Q: The target is a DUF4276 family protein from Actinomycetes: MRSNNLASALVPVIPVRMTEAWLLLDESAIRRVAGNPRGKTDLGLPKAHQVESIADPKELLDQCLLTAANVTGRRRDSLRKRFPQNRRQLLERLDRNGPITQLASWKLLLSDIESVTARWTSND

The starting binder is a nanobody: QVQLQESGGGLVQAGGSLRLSCAASGTILPNTKMGWYRQAPGKEREFVATISWIDIIYYADSVKGRFTISRDNAKNTVYLQMNSLKPEDTAVYYCAVTTIITNRVSYWGQGTQVTVSS

Co-folded model of the target and the binder:
Amino acid sequence: MRSNNLASALVPVIPVRMTEAWLLLDESAIRRVAGNPRGKTDLGLPKAHQVESIADPKELLDQCLLTAANVTGRRRDSLRKRFPQNRRQLLERLDRNGPITQLASWKLLLSDIESVTARWTSND
Amino acid sequence: QVQLQESGGGLVQAGGSLRLSCAASGTILPNTKMGWYRQAPGKEREFVATISWIDIIYYADSVKGRFTISRDNAKNTVYLQMNSLKPEDTAVYYCAVTTIITNRVSYWGQGTQVTVSS
């Protein structure tokens, strides 16, 4: 019996822009990562159905982090240096069962994973 | 509603400088950025520069190194410092507010004329 051929086992690639768009879905996570979980300033977050069409979601997310932190001066400069870390923390908090489930990009990723997994279990 | 008032335009000789200002009044949405566009007679309006609330700045290639965009948080005011002006910079300059979510201009100013004589 030969082992399965793994040549067709390609992992789907989601553009970095799309993963950053997903992070805009969770207001409370953004406030917590920004260090001001009880803040009330309006962040101007997109509605879920707008998230996948945003041209520059990284810019919007970083602006939302700055707004949520509500800091000025030297603390503002320090926060800007931490944006890459903050975005990583948000990705680690991504709720797979939350609003992301209604996004076409997420559904496509799940469908691609199911297709790859099905090929691996094939007895052909 | 947002209203935009440009000022600082005028006539200047080539190699000279001008500083444009744009004051925004009314309700300003948190997910916006401000910038400048220009339109020469018979041409399409073209992008010049934008600045976001987190100081992310973009310039058109034709103005890089000569123009500087800045903002004053306290006054909702954006500035365009234009140095080393060329006759090709002659245009009506418009202040604009862009929504980051759609990347479309939501509000235009009335424009200010900049004329660069050779």

Where is the site?

A: It spans the target's helical residues Q50, E59, L60, D62, Q63, L66, T67, R76, R80 and F83, and its loop residues D42, L43, G44, P46, I54, A55 and D56. Numbering is sequential along each chain, with no antibody scheme. None of these binders has been made or assayed; structures and binding effects alike are predictions. Each variant is compared with the template, the best binder so far.

Q: What does S52A do in CDR2?

A: The starting binder has no reliable placement, so S52 has no assignable contacts. The mutation is a predicted loss. The variant cannot be placed either, leaving the cause unclear.

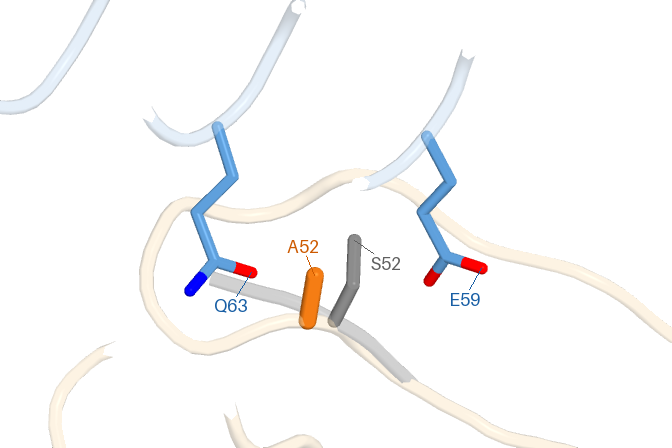
S52A near target E59 and Q63, with the old side chain gray, the new one orange and target residues blue. Only one of the repeated predictions is pictured each time, with dashes for its possible hydrogen bonds; the text counts only contacts that most of the models share.

Q: And I100V, in CDR3?

A: The partners of binder I100 are likewise unknown at this stage. The variant underperforms in silico. Valine is one carbon smaller, but the pose remains uncertain, so no contact explains the loss.

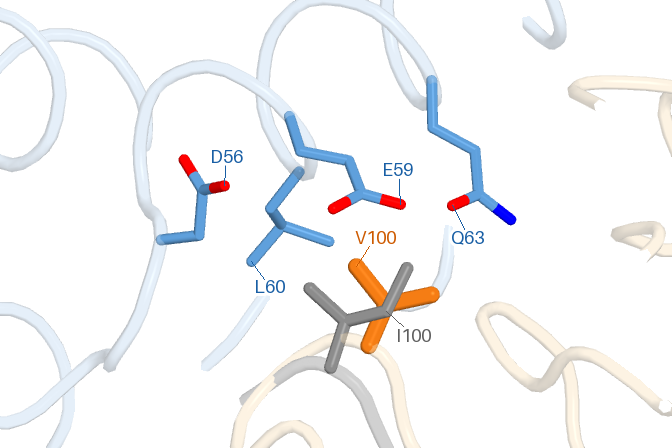
I100V beside target D56, E59, L60 and Q63.

Q: What about R104E?

A: This reverses a CDR3 charge whose contacts are also undefined. It is predicted to improve binding and becomes the template. The binder now adopts a credible pose, although its E104 makes no consistent contact with the target. The benefit may be indirect, through loop shape or overall charge.

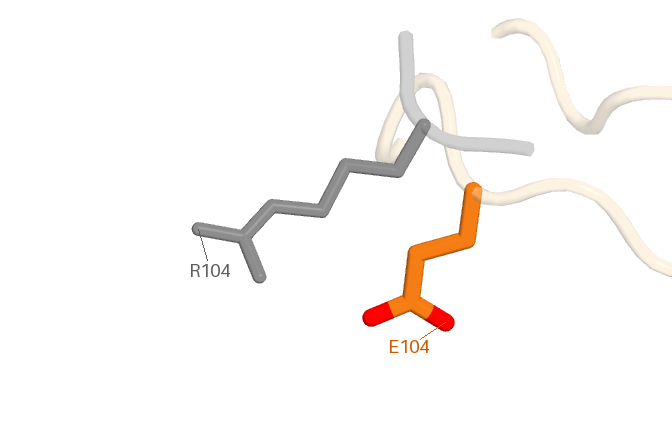
R104E, with no target residue near enough to draw.

Q: How does K33L fare?

A: In the template, K33 of CDR1 forms a salt bridge with target E59. Predicted affinity decreases sharply, and the variant has no dependable pose. Leucine cannot pair with a carboxylate, which suggests that the bridge helps anchor the binder.

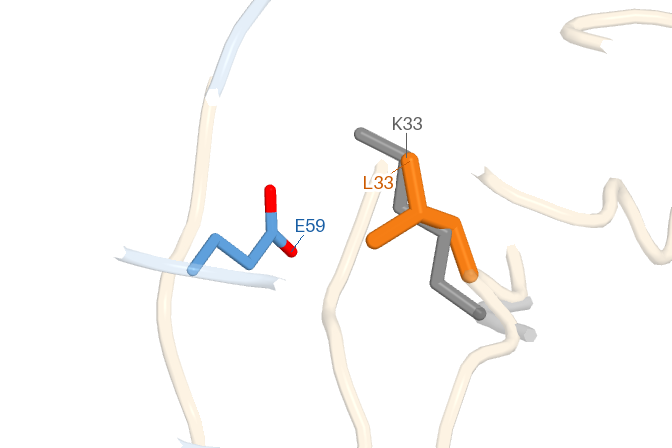
K33L laid onto the template's pose, with target E59.

Q: What happens with I54L+I100V?

A: Binder I54, in CDR2, nestles against target D62, Q63, L66 and F83, while binder I100 lies against target E59, L60 and Q63. The pair gives a large predicted loss, and the placement becomes uncertain. Both side chains stay hydrophobic, so shape or size probably matters. I100V alone underperforms in the starting binder, but its share here is unknown.

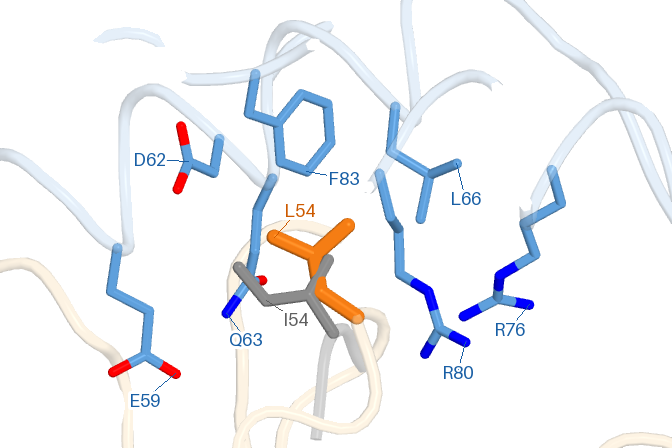
I54L among target D62, Q63, L66 and F83.

Q: And N31D?

A: N31, in CDR1, rests on target G44 and hydrogen-bonds to its backbone. The variant is a far poorer predicted binder, with no settled pose. Aspartate has nearly the same shape but lacks the amide NH2, so a missing hydrogen-bond donor is a plausible cause, as is added charge near acidic target residues.

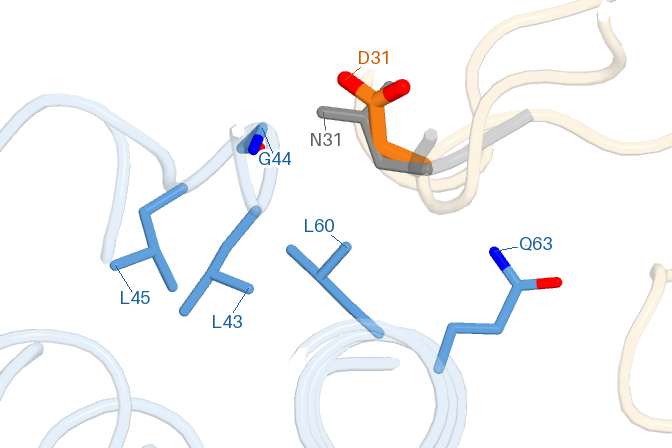
N31D laid onto the template's pose, near target L43, G44 and L45.

Q: What does I54T do?

A: It replaces the isoleucine that meets target D62, Q63, L66 and F83, and is predicted to impair binding severely. No clear pose remains. Threonine keeps the branching but is smaller and more polar, probably a poor match for the target's leucine and phenylalanine.

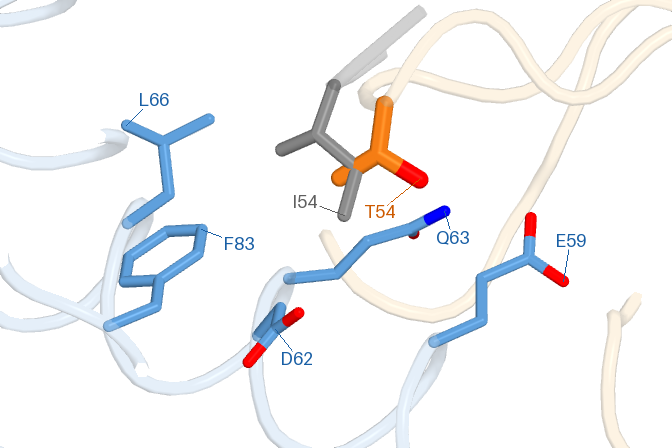
I54T with target D62, Q63, L66 and F83.

Q: How about I100S?

A: Binder I100 covers target E59, L60 and Q63. With serine, predicted affinity decreases steeply and the binder cannot be placed reliably. A short polar group presumably cannot cover that leucine and the carbon stretches of its neighbours.

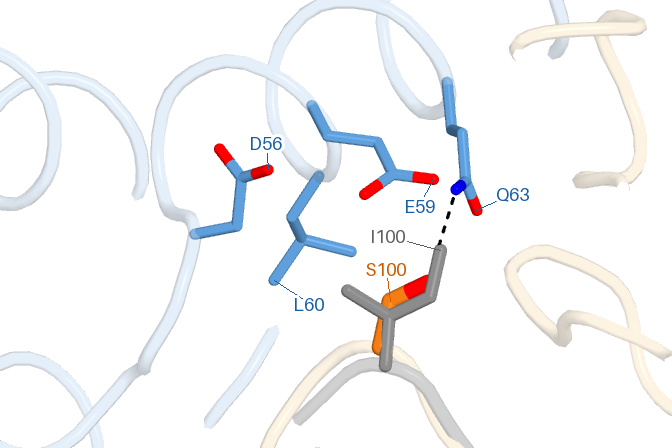
I100S facing target D56, E59, L60 and Q63.

Q: What comes of S52H+I101L?

A: Binder S52 only grazes target E59 and Q63; binder I101, in CDR3, sits against target P46, Q50 and L60. The variant underperforms badly in silico and lacks a trustworthy pose. Histidine may crowd the interface, or leucine may fit less well, but the two effects cannot be separated.

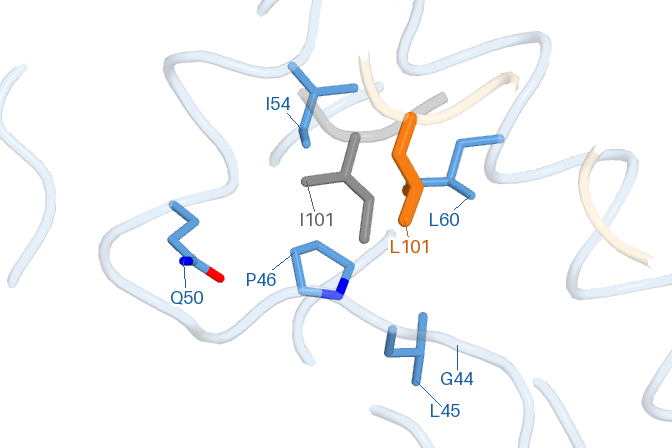
I101L near target P46, Q50 and L60.

Q: And I100M?

A: This again replaces the isoleucine lying on target E59, L60 and Q63. It is a predicted gain and joins R104E in the template. Methionine touches the same residues, while binder I101 loses contact with target L60. A longer, flexible nonpolar chain may follow this surface better, consistent with the losses for the shorter valine and serine.

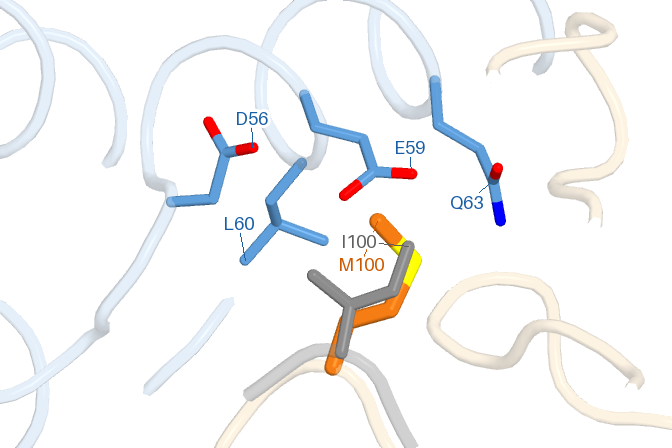
I100M alongside target D56, E59, L60 and Q63.

Q: What does N103D change?

A: N103, in CDR3, just brushes target A55. Predicted binding is essentially unchanged, and the template stays. Aspartate makes the same glancing contact, suggesting a peripheral position.

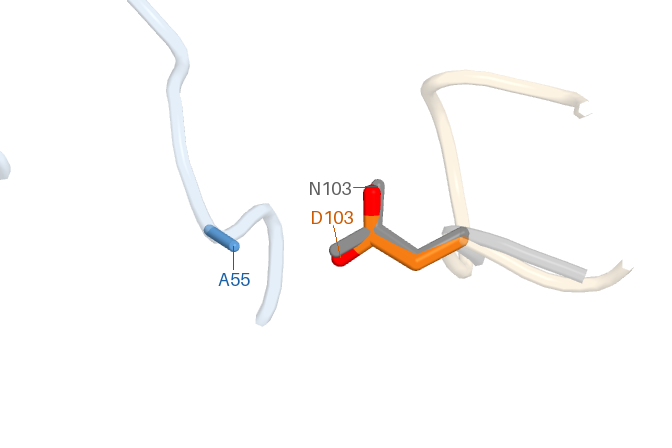
N103D next to target A55.

Q: How does N31D+I54L fare?

A: Binder N31 bonds to the target's G44 backbone, and binder I54 contacts target D62, Q63, L66 and F83. The result is a large predicted loss with no assured pose. N31D could suffice, given its effect alone, so this says little about leucine.

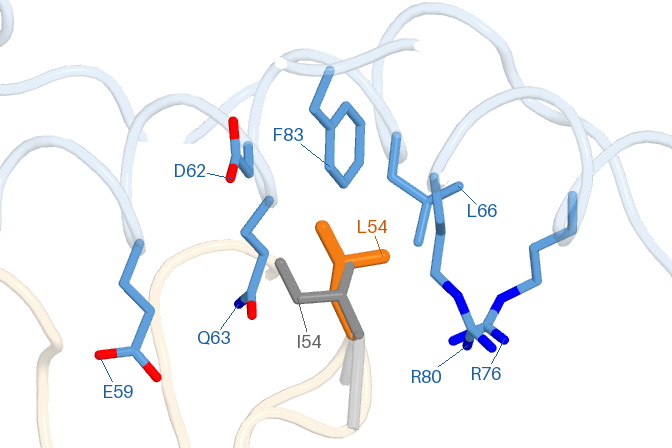
I54L laid onto the template's pose, amid target D62, Q63, L66 and F83.

Q: What about I54K?

A: The isoleucine occupies that same patch around target L66 and F83. Lysine makes a much poorer predicted binder, whose position is unresolved. It probably puts a charge on a nonpolar surface, and near target R76 and R80 as well. Like threonine, it points to a need for hydrophobic packing.

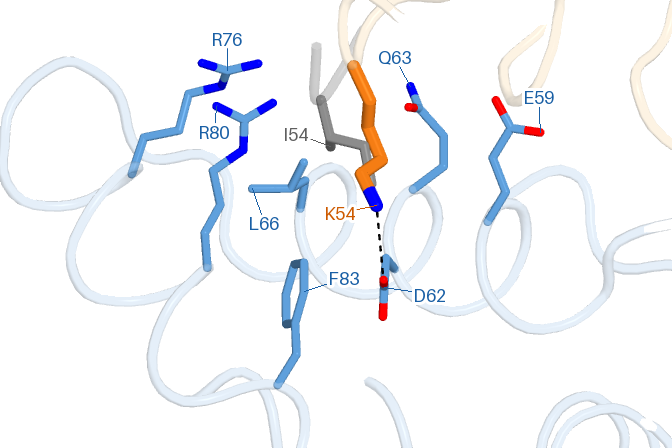
I54K with target L66, R76, R80 and F83.

Q: And I56M+Y58D, in CDR2?

A: Binder I56 leans on target E59, and binder Y58 hydrogen-bonds to target D56. The variant is level with the template in silico and is not carried forward. Methionine keeps the packing, while the new aspartate has no lasting partner. The tyrosine's bond seems dispensable, unless the mutations offset each other.

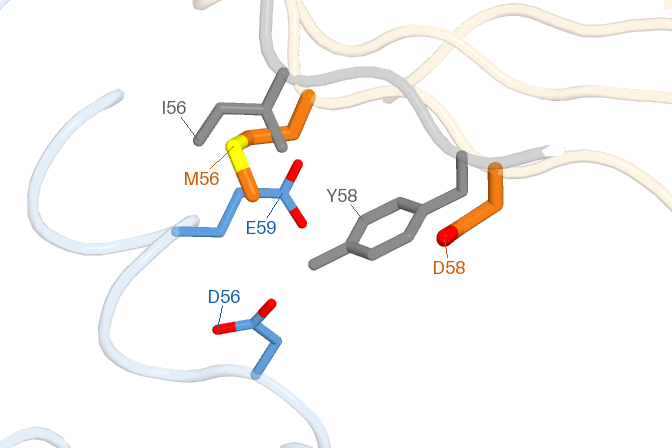
I56M+Y58D beside target D56 and E59.

Q: What happens with N31L?

A: The asparagine both touches and hydrogen-bonds to target G44. Leucine is predicted to impair binding greatly, leaving no convincing pose. Since neutral leucine and charged aspartate both lose, the missing amide is a simpler explanation than charge alone.

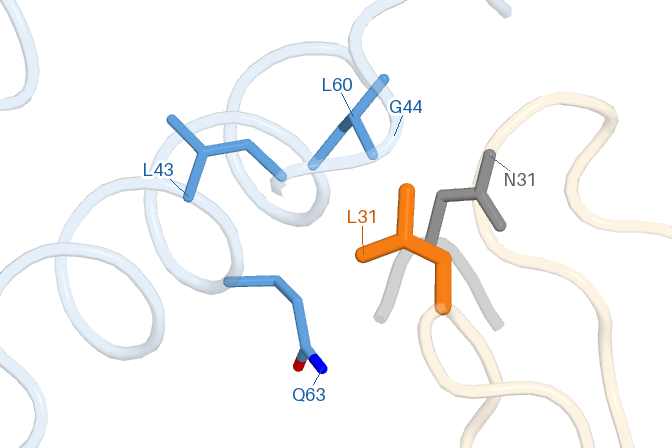
N31L near target L43, G44, L60 and Q63.

Q: How about S52E+M100T?

A: Binder S52 lightly contacts target E59 and Q63, and binder M100 spans target E59, L60 and Q63. Predicted affinity decreases greatly, and the pose is undetermined. Glutamate may repel target E59, and threonine may be too short and polar, but neither is examined alone.

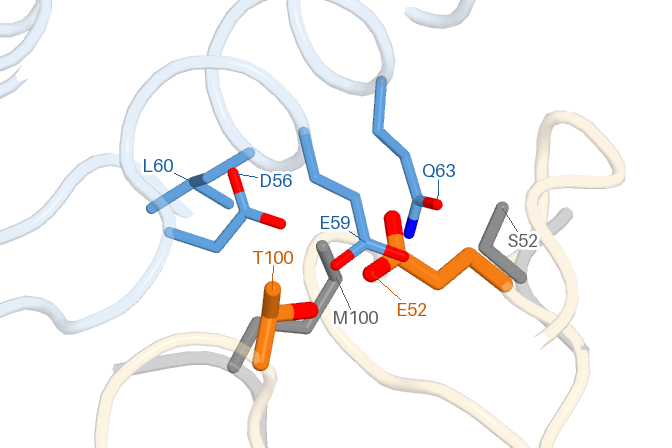
S52E+M100T laid onto the template's pose, with target D56, E59, L60 and Q63.

Q: What does L29A+W53L do?

A: L29, in CDR1, has no persistent target contact. W53, in CDR2, rests against target Q63 and makes backbone hydrogen bonds to target Q63 and R76. The variant outperforms the template in silico and replaces it. Binder A29 still has no regular partner, and L53 keeps the tryptophan's contacts. Elsewhere, binder P30 gains packing against target D42, and binder I54 gains a backbone hydrogen bond to target R80. Smaller side chains may let the loops settle closer, though neither mutation can be credited individually.

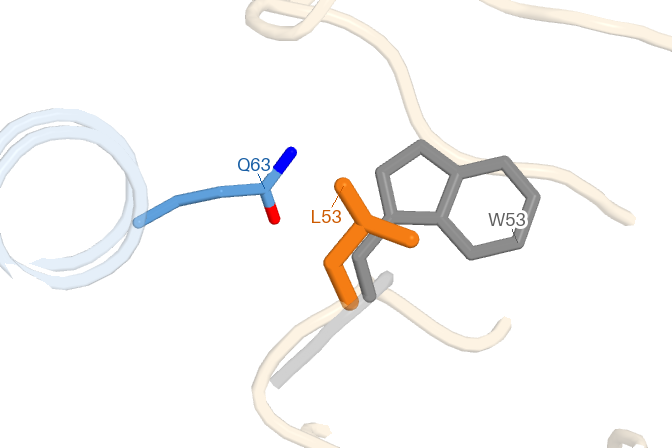
W53L against target Q63.

Q: And P30H?

A: P30, in CDR1, lies against target D42 and L43 and makes a backbone hydrogen bond to target Q63. Predicted affinity holds about steady, so the template keeps proline. Histidine retains that bond and exchanges the old packing for contact with target T67 and a hydrogen bond to the target's D42 backbone. The trade appears roughly even.

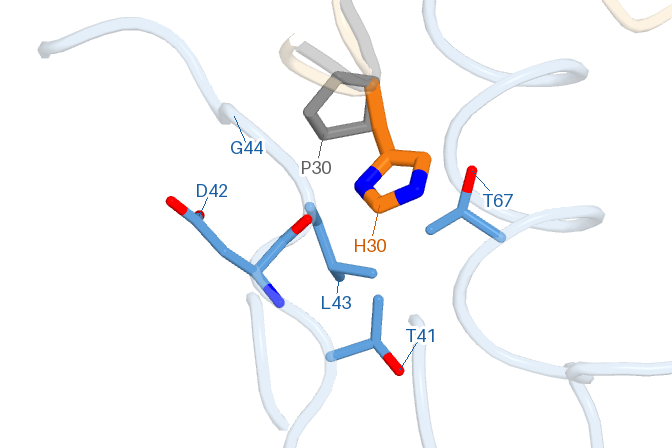
P30H among target D42, L43, G44 and T67.

Q: Which design is best overall?

A: The one carrying L29A+W53L+I100M+R104E, a far better predicted binder than the start, with a confidently modelled interface: QVQLQESGGGLVQAGGSLRLSCAASGTIAPNTKMGWYRQAPGKEREFVATISLIDIIYYADSVKGRFTISRDNAKNTVYLQMNSLKPEDTAVYYCAVTTMITNEVSYWGQGTQVTVSS

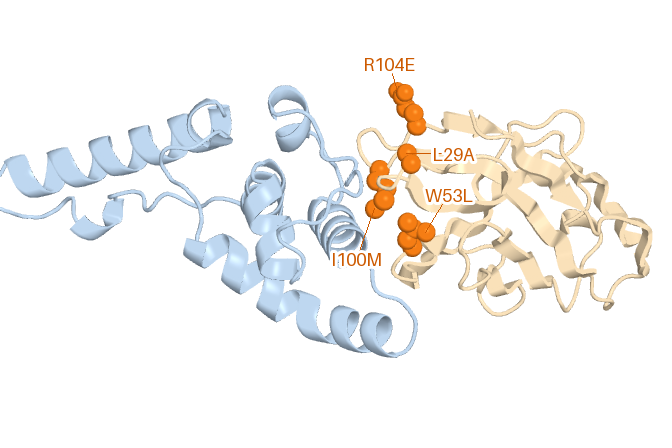
The whole final complex, target pale blue and binder pale orange, with side chains that differ from the start as orange spheres.

Q: What does this target want from a binder?

A: The predictions favor nonpolar packing framed by specific polar contacts. On the binder, that means isoleucine at 54 against target L66 and F83, methionine at 100 across target E59, L60 and Q63, asparagine at 31 for the target's G44 backbone, and lysine at 33 for target E59. Single mutations support each of these.

Other preferences rest mainly on the modelled structure. Target Q63 takes backbone hydrogen bonds from binder P30, T32 and L53. Binder D55 forms salt bridges with target R76 and R80, although the binder's framework R71 puts a like charge near that same R76. Target E59 receives a hydrogen bond from binder S52 and packing from binder I56, while binder I101 covers target P46 and Q50.

The predictions favor keeping the binder's E104, and its A29 and L53 as a pair, and they tolerate the changes tried at 30, at 103, and at 56 and 58 together. They argue against polar or charged side chains at 54, shorter ones at 100, replacing serine at 52, and removing either the amide at 31 or the positive charge at 33.